Biochemist: Which surface of the target does this nanobody cover?

Structural biologist: A loop and neighbouring helical surface on TRAF3-interacting protein 1 from Neoptera, where hydrophobic side chains and exposed backbone lie among charged residues. None of these binders has been made or assayed, so structures and outcomes alike are predictions.

Biochemist: The target sequence, possibly a single domain, is: MTDEVRPEVIKKTQDLLGKYFKKPPLTEKLLRKPPFRFLHDIITAIIKETGFLKGLFTDEELNSDNIKDKEGKLAFLTKLIDVVKLISGANLTVRASKIVSGQEPTKTNELLQAIGKALDKK

The starting nanobody is: QVQLQESGGGLVQAGGSLRLSCAASGSISSLNWLGWYRQAPGKQRELVAVIANGIPFYADSVKGRFTISRDNAKNTVYLQMDSLRPEDTAVYYCNAYRYDDPSRQYWGQGTQVTVSS

The predicted pose of the binder on its target:
């Protein structure tokens, strides 16, 4: 059985994160199967608008044109997941490889929700 | 190419201290992520502390007890562990990324830390 994203999960992600930035738009289509560029844009926006996670990535890593291959995407996401787990304490089971392959989008939404919850506690 | 080797682990009583070292075989000036992970028996490896682009981040479970630092002159990263608890028992691993090749990770072999009650 494919891990499909339930509408209430998508709504929760929109509610938790949508108040912190205007771009990229958190559309249902993108949250149902989040591509890497979409996630990268979210992280860049959060750092710019709130300062949260500032310093985690270099300016070069925050330019998506510098992250084109699978290995670079995996490295970015691994660092992100590990630091979000570190600072939020959430028991996330999301894996960078599944994100890159577009699999298990519910777990990717849970990562985004953990970021939103951590922002609420700042 | 960077090789990482941990040292400084051992057996210590609860409340004690240890200082872990991670020696790099090359210059660490190009390493923009220098972190310590740990893995307890039967558990997943977890990040404990990291210096990312000069900024330290810590797990809540170790804040105030552990301090990560780097010494570029000695090509070494340290984890100072104070007020150790039995739940800190794990194999501790040093991990690094280069800013000029962010797709490549480097890992040490690990050093055992055992904290007895």
């Amino acid at each position: 059985m494919t891990d499909e994203v339930r509408p209430e999960v998508i709504k929760k992600t929109q509610d938790l994160l949508g108040k912190y930035f205007k771009k990229p738009p958190l559309t249902e289509k993108l949250l149902r199967k989040p591509p890497f560029r979409f996630l990268h844009d979210i992280i860049t926006a959060i750092i710019k608008e709130t300062g949260f996670l500032k310093g985690l990535f270099t300016d070069e890593e925050l330019n998506s044109d510098n992250i084109k291959d699978k290995e670079g995407k995996l490295a970015f996401l691994t660092k992100l997941i590990d630091v979000v787990k570190l600072i939020s304490g959430a028991n996330l089971t999301v894996r960078a490889s599944k994100i890159v392959s577009g699999q298990e989008p519910t777990k990717t939404n849970e990562l985004l929700q953990a970021i939103g919850k951590a922002l609420d506690k700042k | 190419q960077v090789q990482l080797q941990e040292s400084g682990g051992g057996l210590v009583q609860a409340g004690g201290s240890l200082r872990l070292s991670c020696a790099a075989s090359g210059s660490i000036s190009s390493l923009n992520w220098l972190g310590w992970y740990r893995q307890a028996p039967g558990k997943q490896r977890e990040l404990v502390a990291v210096i990312a682009n000069g900024i330290p981040f810590y797990a809540d479970s170790v804040k105030g007890r552990f301090t990560i630092s780097r010494d570029n002159a000695k090509n070494t990263v340290y984890l100072q562990m104070d007020s150790l608890r039995p739940e800190d028992t794990a194999v501790y691993y040093c991990n690094a990324y280069r800013y000029d090749d962010p797709s490549r990770q480097y890992w040490g072999q690990g050093t055992q830390v055992t904290v007895s009650s």

Numbering runs sequentially along each chain, with no antibody scheme. In the binder's CDR2, Asn53 hydrogen-bonds to the backbone of target Gly55 and Leu56. True or false: Asn53→Ile weakens binding.

Structural biologist: True, predicted binding is far weaker, and no reliable pose emerges. A branched, nonpolar side chain probably sits poorly against that polar backbone.

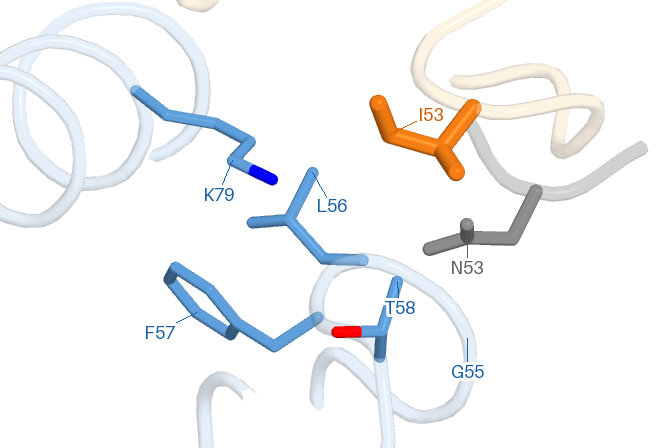
Asn53→Ile near target Gly55 and Leu56, with the old side chain gray, the new one orange and target residues blue. In every panel, a dashed line is a polar contact in that particular model; the discussion ignores those that don't recur across predictions.

Biochemist: Back on the starting binder, Tyr58 grazes target Leu86, while Tyr97 in CDR3 rests against target Ala75 and Lys79. What's the verdict on Tyr58→Asp/Tyr97→Glu?

Structural biologist: Unfavourable, with weaker predicted binding. Glu97 forms a salt bridge with target Lys79 and Asp58 stays peripheral, but packing against target Ala75 goes. The charge pair may not repay the lost aromatic surface.

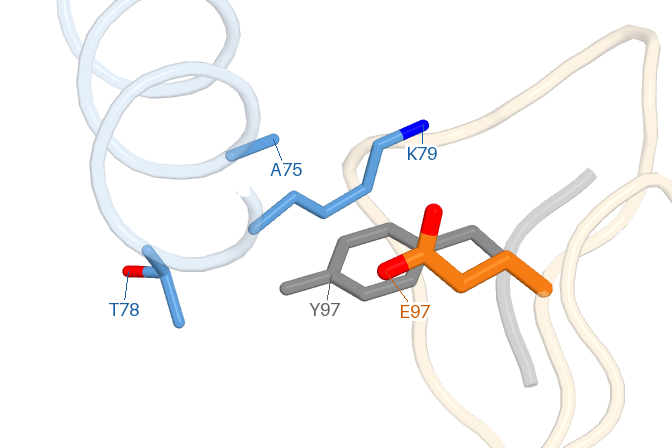
Tyr97→Glu near target Ala75 and Lys79.

Biochemist: Binder Phe57 skims target Lys54, Leu56, Val83, Leu86 and Ile87. True or false: Phe57→Arg/Tyr97→Met changes binding very little.

Structural biologist: False; modelled binding deteriorates sharply, leaving no dependable pose. Arginine may suit that largely hydrophobic patch badly, though either mutation could be responsible.

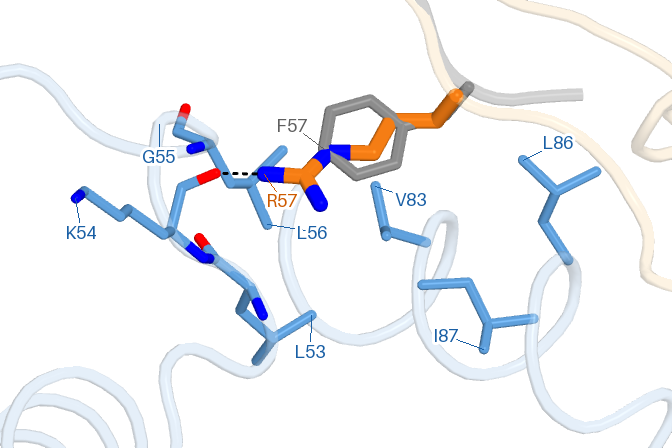
Phe57→Arg near target Leu56, Val83 and Ile87.

Biochemist: Asn32 in CDR1 lightly contacts target Thr58, Glu61 and Lys79, and binder Asn53 has its backbone bonds. True or false: Asn32→Tyr/Asn53→Gly binds less well than the start.

Structural biologist: False; it is predicted to bind better and becomes the best design so far. Tyr32 hydrogen-bonds to the backbone of target Gly55 and Phe57 and lies along target Leu56, Phe57 and Thr58. Gly53 makes little contact but may leave room for the ring.

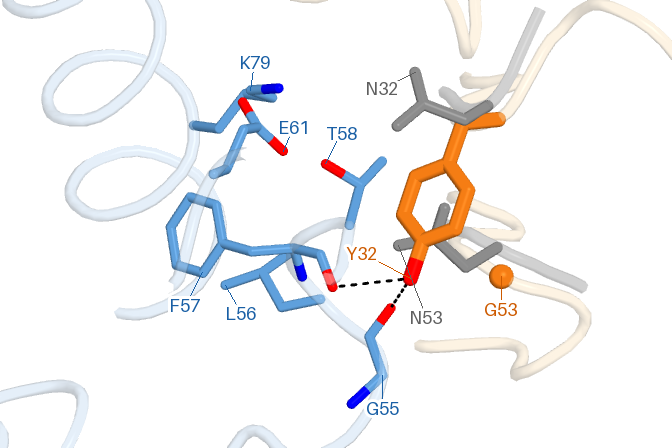
Asn32→Tyr/Asn53→Gly beside target Gly55 through Thr58.

Biochemist: In that design, Gly53 brushes target Gly55, and Asp100 in CDR3 has no steady partner on the target. What's the verdict on Gly53→Asn/Asp100→Ser?

Structural biologist: Unfavourable, with much weaker computed binding. Asn53 bonds to the backbone of target Leu56, and Ser100 grazes target Glu71. The pose shifts and binder Tyr32 and Trp33 lose some packing, which may explain the drop.

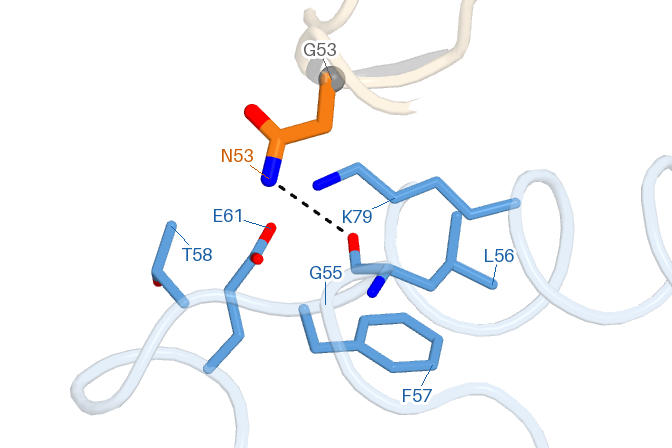
Gly53→Asn near target Gly55 and Leu56, with the old binder laid onto the new pose.

Biochemist: Binder Ile55 skims target Lys54 and Gly55, while Tyr97 leans on target Lys79. True or false: Gly53→Asn/Ile55→Thr/Tyr97→Arg makes little difference.

Structural biologist: False; predicted binding falls steeply. Asn53 hydrogen-bonds to target Glu61, Thr55 to the backbone of target Gly55, and Arg97 pairs with target Asp82. These polar gains perhaps fail to offset the contacts lost at target Phe57 and Lys79.

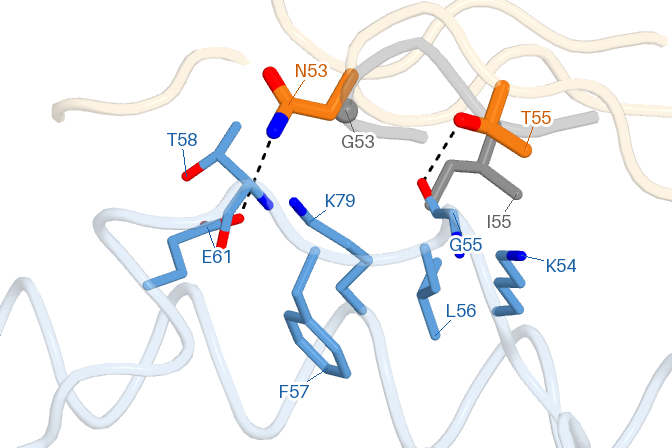
Gly53→Asn/Ile55→Thr near target Gly55 and Glu61, with the old binder laid onto the new pose.

Biochemist: In CDR3, Pro102 rests on target Glu61 and its backbone bonds to target Lys79, while Ser103 grazes target Glu71, Gly72 and Ala75. True or false: Tyr97→Leu/Pro102→Leu/Ser103→Gly weakens binding.

Structural biologist: True, the predicted loss is large, with no convincing pose. Removing proline and adding glycine could make the loop too flexible.

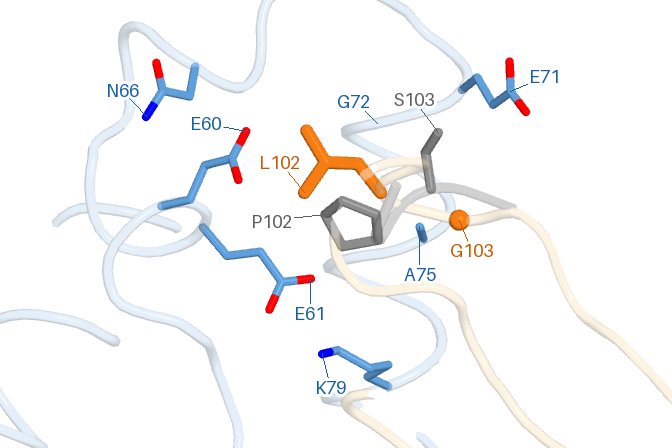
Pro102→Leu/Ser103→Gly near target Glu61, Glu71 and Lys79.

Biochemist: Trp33 in CDR1 lies against target Leu56, Lys79 and Val83. What's the verdict on Trp33→Glu/Ser103→Arg?

Structural biologist: Strongly unfavourable for modelled binding, and the mutant cannot be placed reliably. A carboxylate is probably a poor substitute for a broad ring on hydrophobic surface, although Arg103 may contribute.

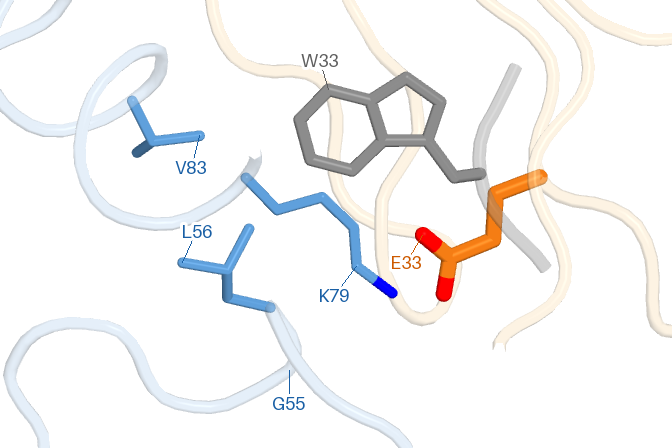
Trp33→Glu near target Leu56, Lys79 and Val83, with the mutant laid onto the earlier pose.

Biochemist: Binder Ala52 sits against target Leu56. True or false: Ala52→His/Gly53→Ser/Pro102→Tyr hardly alters binding.

Structural biologist: False; expected binding is far worse, without a trustworthy pose. All three residues grow, so crowding is plausible.

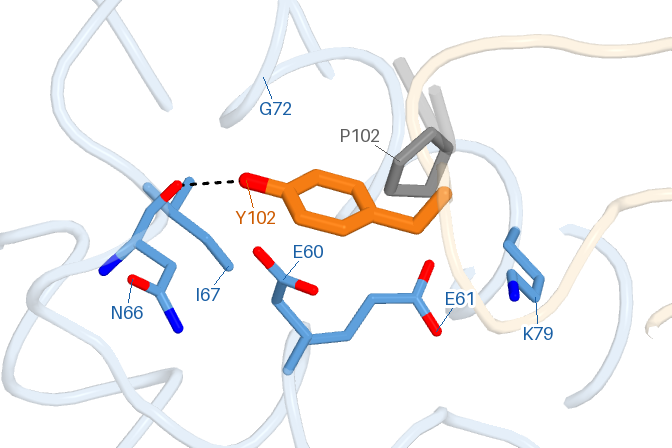
Pro102→Tyr near target Glu60, Glu61 and Lys79.

Biochemist: Binder Tyr58 still grazes target Leu86, and Tyr97 meets target Lys79. What's the verdict on Tyr58→Phe/Tyr97→Phe?

Structural biologist: Unfavourable, with far weaker predicted binding and no settled pose. Only two hydroxyls disappear, so at least one seems to matter, but the contacts don't show why.

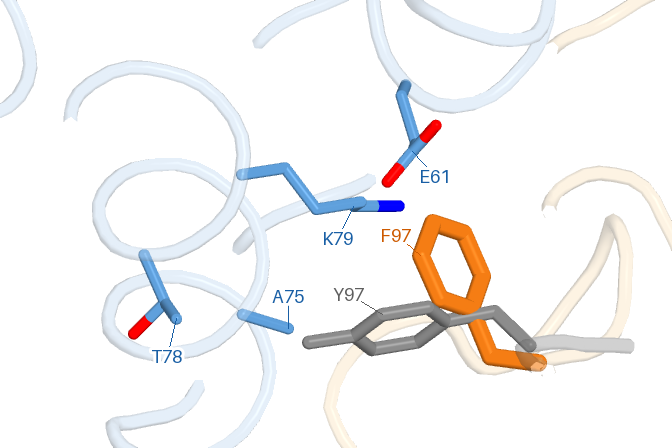
Tyr97→Phe near target Ala75 and Lys79, with the mutant laid onto the earlier pose.

Biochemist: Binder Tyr32 bonds to the target loop, Tyr99 brushes target Thr58 and Glu60, and Pro102 contacts target Glu61 and Lys79. True or false: Tyr32→Phe/Tyr99→Asn/Pro102→Asn binds less well.

Structural biologist: True, computed binding weakens. Phe32 keeps the packing without the hydrogen bonds, Asn99 stays marginal, and Asn102 meets target Glu61 but lacks the bond to target Lys79. Those missing bonds are a likely cost.

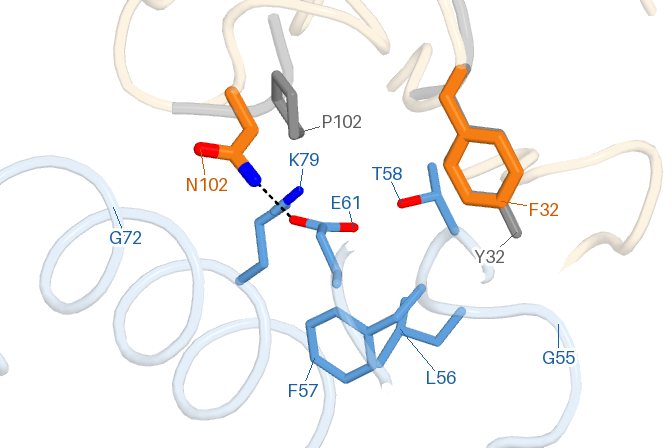
Tyr32→Phe/Pro102→Asn near target Gly55, Phe57, Glu61 and Lys79.

Biochemist: Binder Phe57 only skims target Lys54, Val83, Leu86 and Ile87. True or false: Phe57→Tyr changes binding very little.

Structural biologist: False; predicted binding improves, making this the best design so far. The added hydroxyl bonds to the backbone of target Lys54, probably anchoring a loosely held ring.

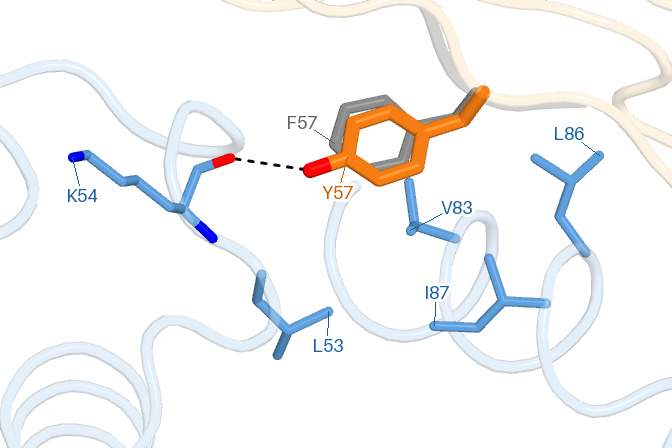
Phe57→Tyr near target Lys54, Val83 and Ile87.

Biochemist: With Tyr57 carried forward, binder Tyr58 scarcely reaches target Leu86, and Ser103 grazes target Glu71. True or false: Tyr58→Arg/Ser103→Leu weakens binding.

Structural biologist: False; it is expected to bind about as well, and isn't kept. Leu103 settles against target Glu71, while Arg58 stays peripheral. Gains and losses elsewhere may cancel.

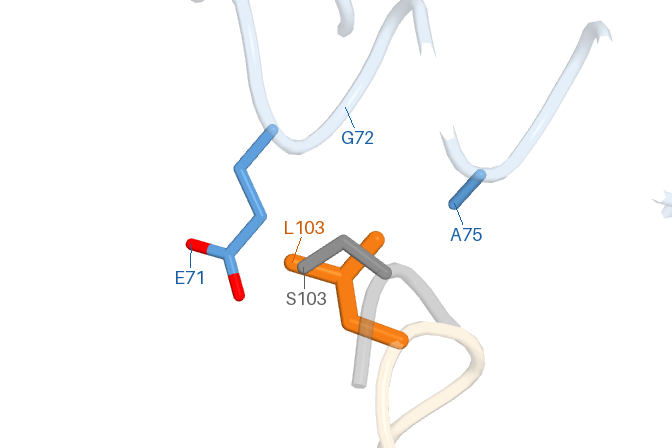
Ser103→Leu near target Glu71, Gly72 and Ala75.

Biochemist: Binder Ile55 now rests against target Lys54, whose backbone bonds to binder Tyr57. What's the verdict on Ile55→Thr/Tyr57→Phe/Tyr97→Arg?

Structural biologist: Unfavourable, with much weaker modelled binding. Thr55 makes little contact, binder Phe57 trades the hydrogen bond for hydrophobic packing, and Arg97 pairs with target Asp82. Binder Pro102 also loses its hold, so several losses may add up.

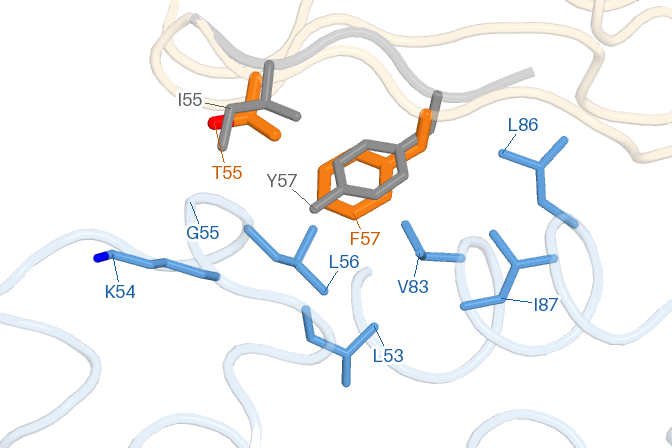
Ile55→Thr/Tyr57→Phe near target Leu53, Lys54, Leu56 and Val83.

Biochemist: Take binder Tyr97, against target Lys79, by itself. True or false: Tyr97→Arg has little effect.

Structural biologist: False; predicted binding deteriorates greatly. Arg97 forms a salt bridge with target Asp82, while binder Trp33, Leu47 and Ala59 lose packing against target Leu56, Asp82 and Leu86, respectively. Making that bridge may disturb the surrounding fit.

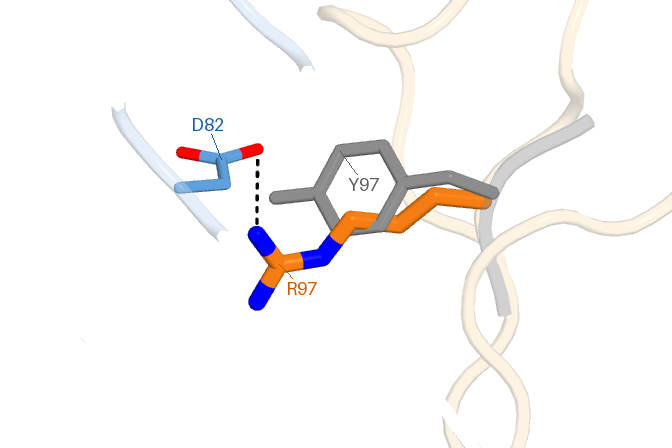
Tyr97→Arg near target Asp82, with the old binder laid onto the new pose.

Biochemist: Binder Gly53 still just brushes target Gly55. True or false: Gly53→Asn alone weakens binding.

Structural biologist: False; computed binding is about the same, so glycine stays. Asn53 lies against target Gly55, apparently adding little. This hints that the earlier mutants restoring Asn53 suffer from their accompanying mutations, though the background differs.

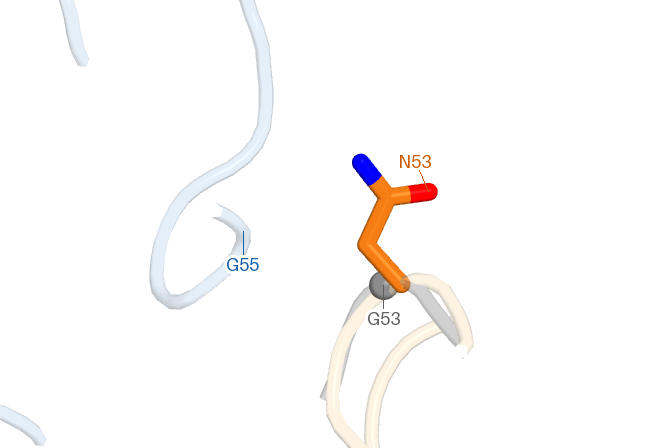
Gly53→Asn beside target Gly55.

Biochemist: Binder Tyr99 grazes target Thr58, with Gly53 and Tyr97 placed as before. What's the verdict on Gly53→Asn/Tyr97→Arg/Tyr99→Ser?

Structural biologist: Favourable: predicted binding improves, and all three are kept. Asn53 hydrogen-bonds to the backbone of target Gly55, and Ser99 skims target Thr58 and Glu60. Arg97 lies against target Lys79 despite their like charges, with no bridge to target Asp82. The smaller Ser99 might let arginine settle differently, but the contacts don't explain the gain, and credit belongs to the combination.

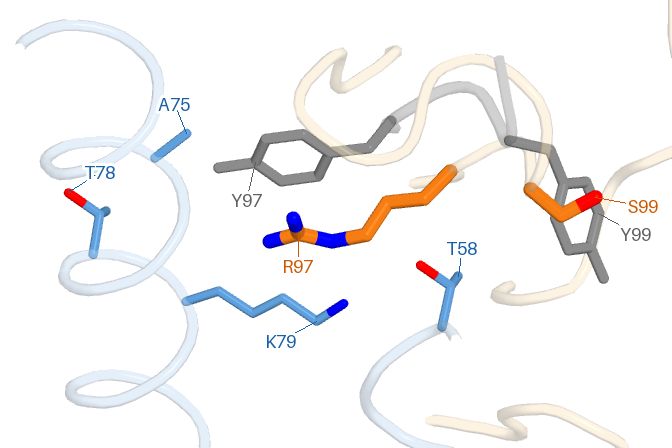
Tyr97→Arg/Tyr99→Ser near target Thr58 and Lys79.

Biochemist: Which design is best overall?

Structural biologist: That one, carrying Asn32→Tyr/Phe57→Tyr/Tyr97→Arg/Tyr99→Ser, with the original Asn53 restored. It is predicted to bind far better than the start, through a confidently modelled interface. Its sequence is: QVQLQESGGGLVQAGGSLRLSCAASGSISSLYWLGWYRQAPGKQRELVAVIANGIPYYADSVKGRFTISRDNAKNTVYLQMDSLRPEDTAVYYCNARRSDDPSRQYWGQGTQVTVSS

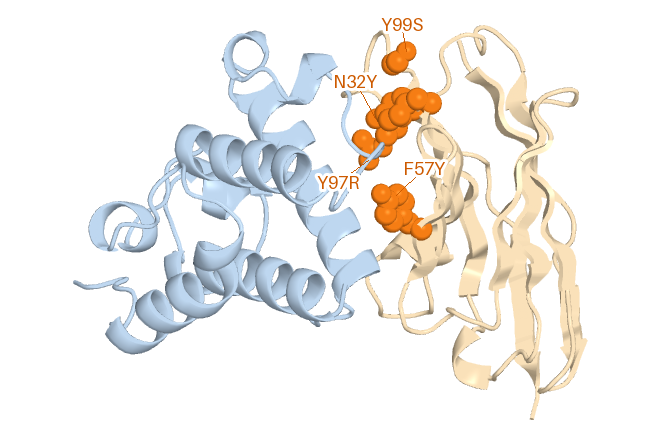
The final complex, with the target pale blue, the binder pale orange and side chains differing from the start as orange spheres.

Biochemist: So what does this target want from a binder?

Structural biologist: The predictions favour hydrophobic cover at the centre: binder Trp33 over target Leu56, Lys79 and Val83, little Ala52 against target Leu56, and framework Leu47 against target Leu86. They also favour tyrosines that both pack and hydrogen-bond. In the final model, binder Tyr57 bonds to the backbone of target Lys54, framework Tyr37 to target Asp82, and Tyr32 now to target Lys79 while resting on target Thr58.

Around these, binder Ile55 meets target Lys54, Pro102 meets target Glu60 and Glu61, and binder position 53 accepts asparagine or glycine. Binder position 97 does best lying against target Lys79, as tyrosine, or as arginine accompanied by Asn53 and Ser99.

The predictions argue against isoleucine at binder position 53 and, less directly, against replacing binder Trp33 or Pro102. They also disfavour trading packing for a salt bridge: every mutant that forms one from position 97 has weaker predicted binding.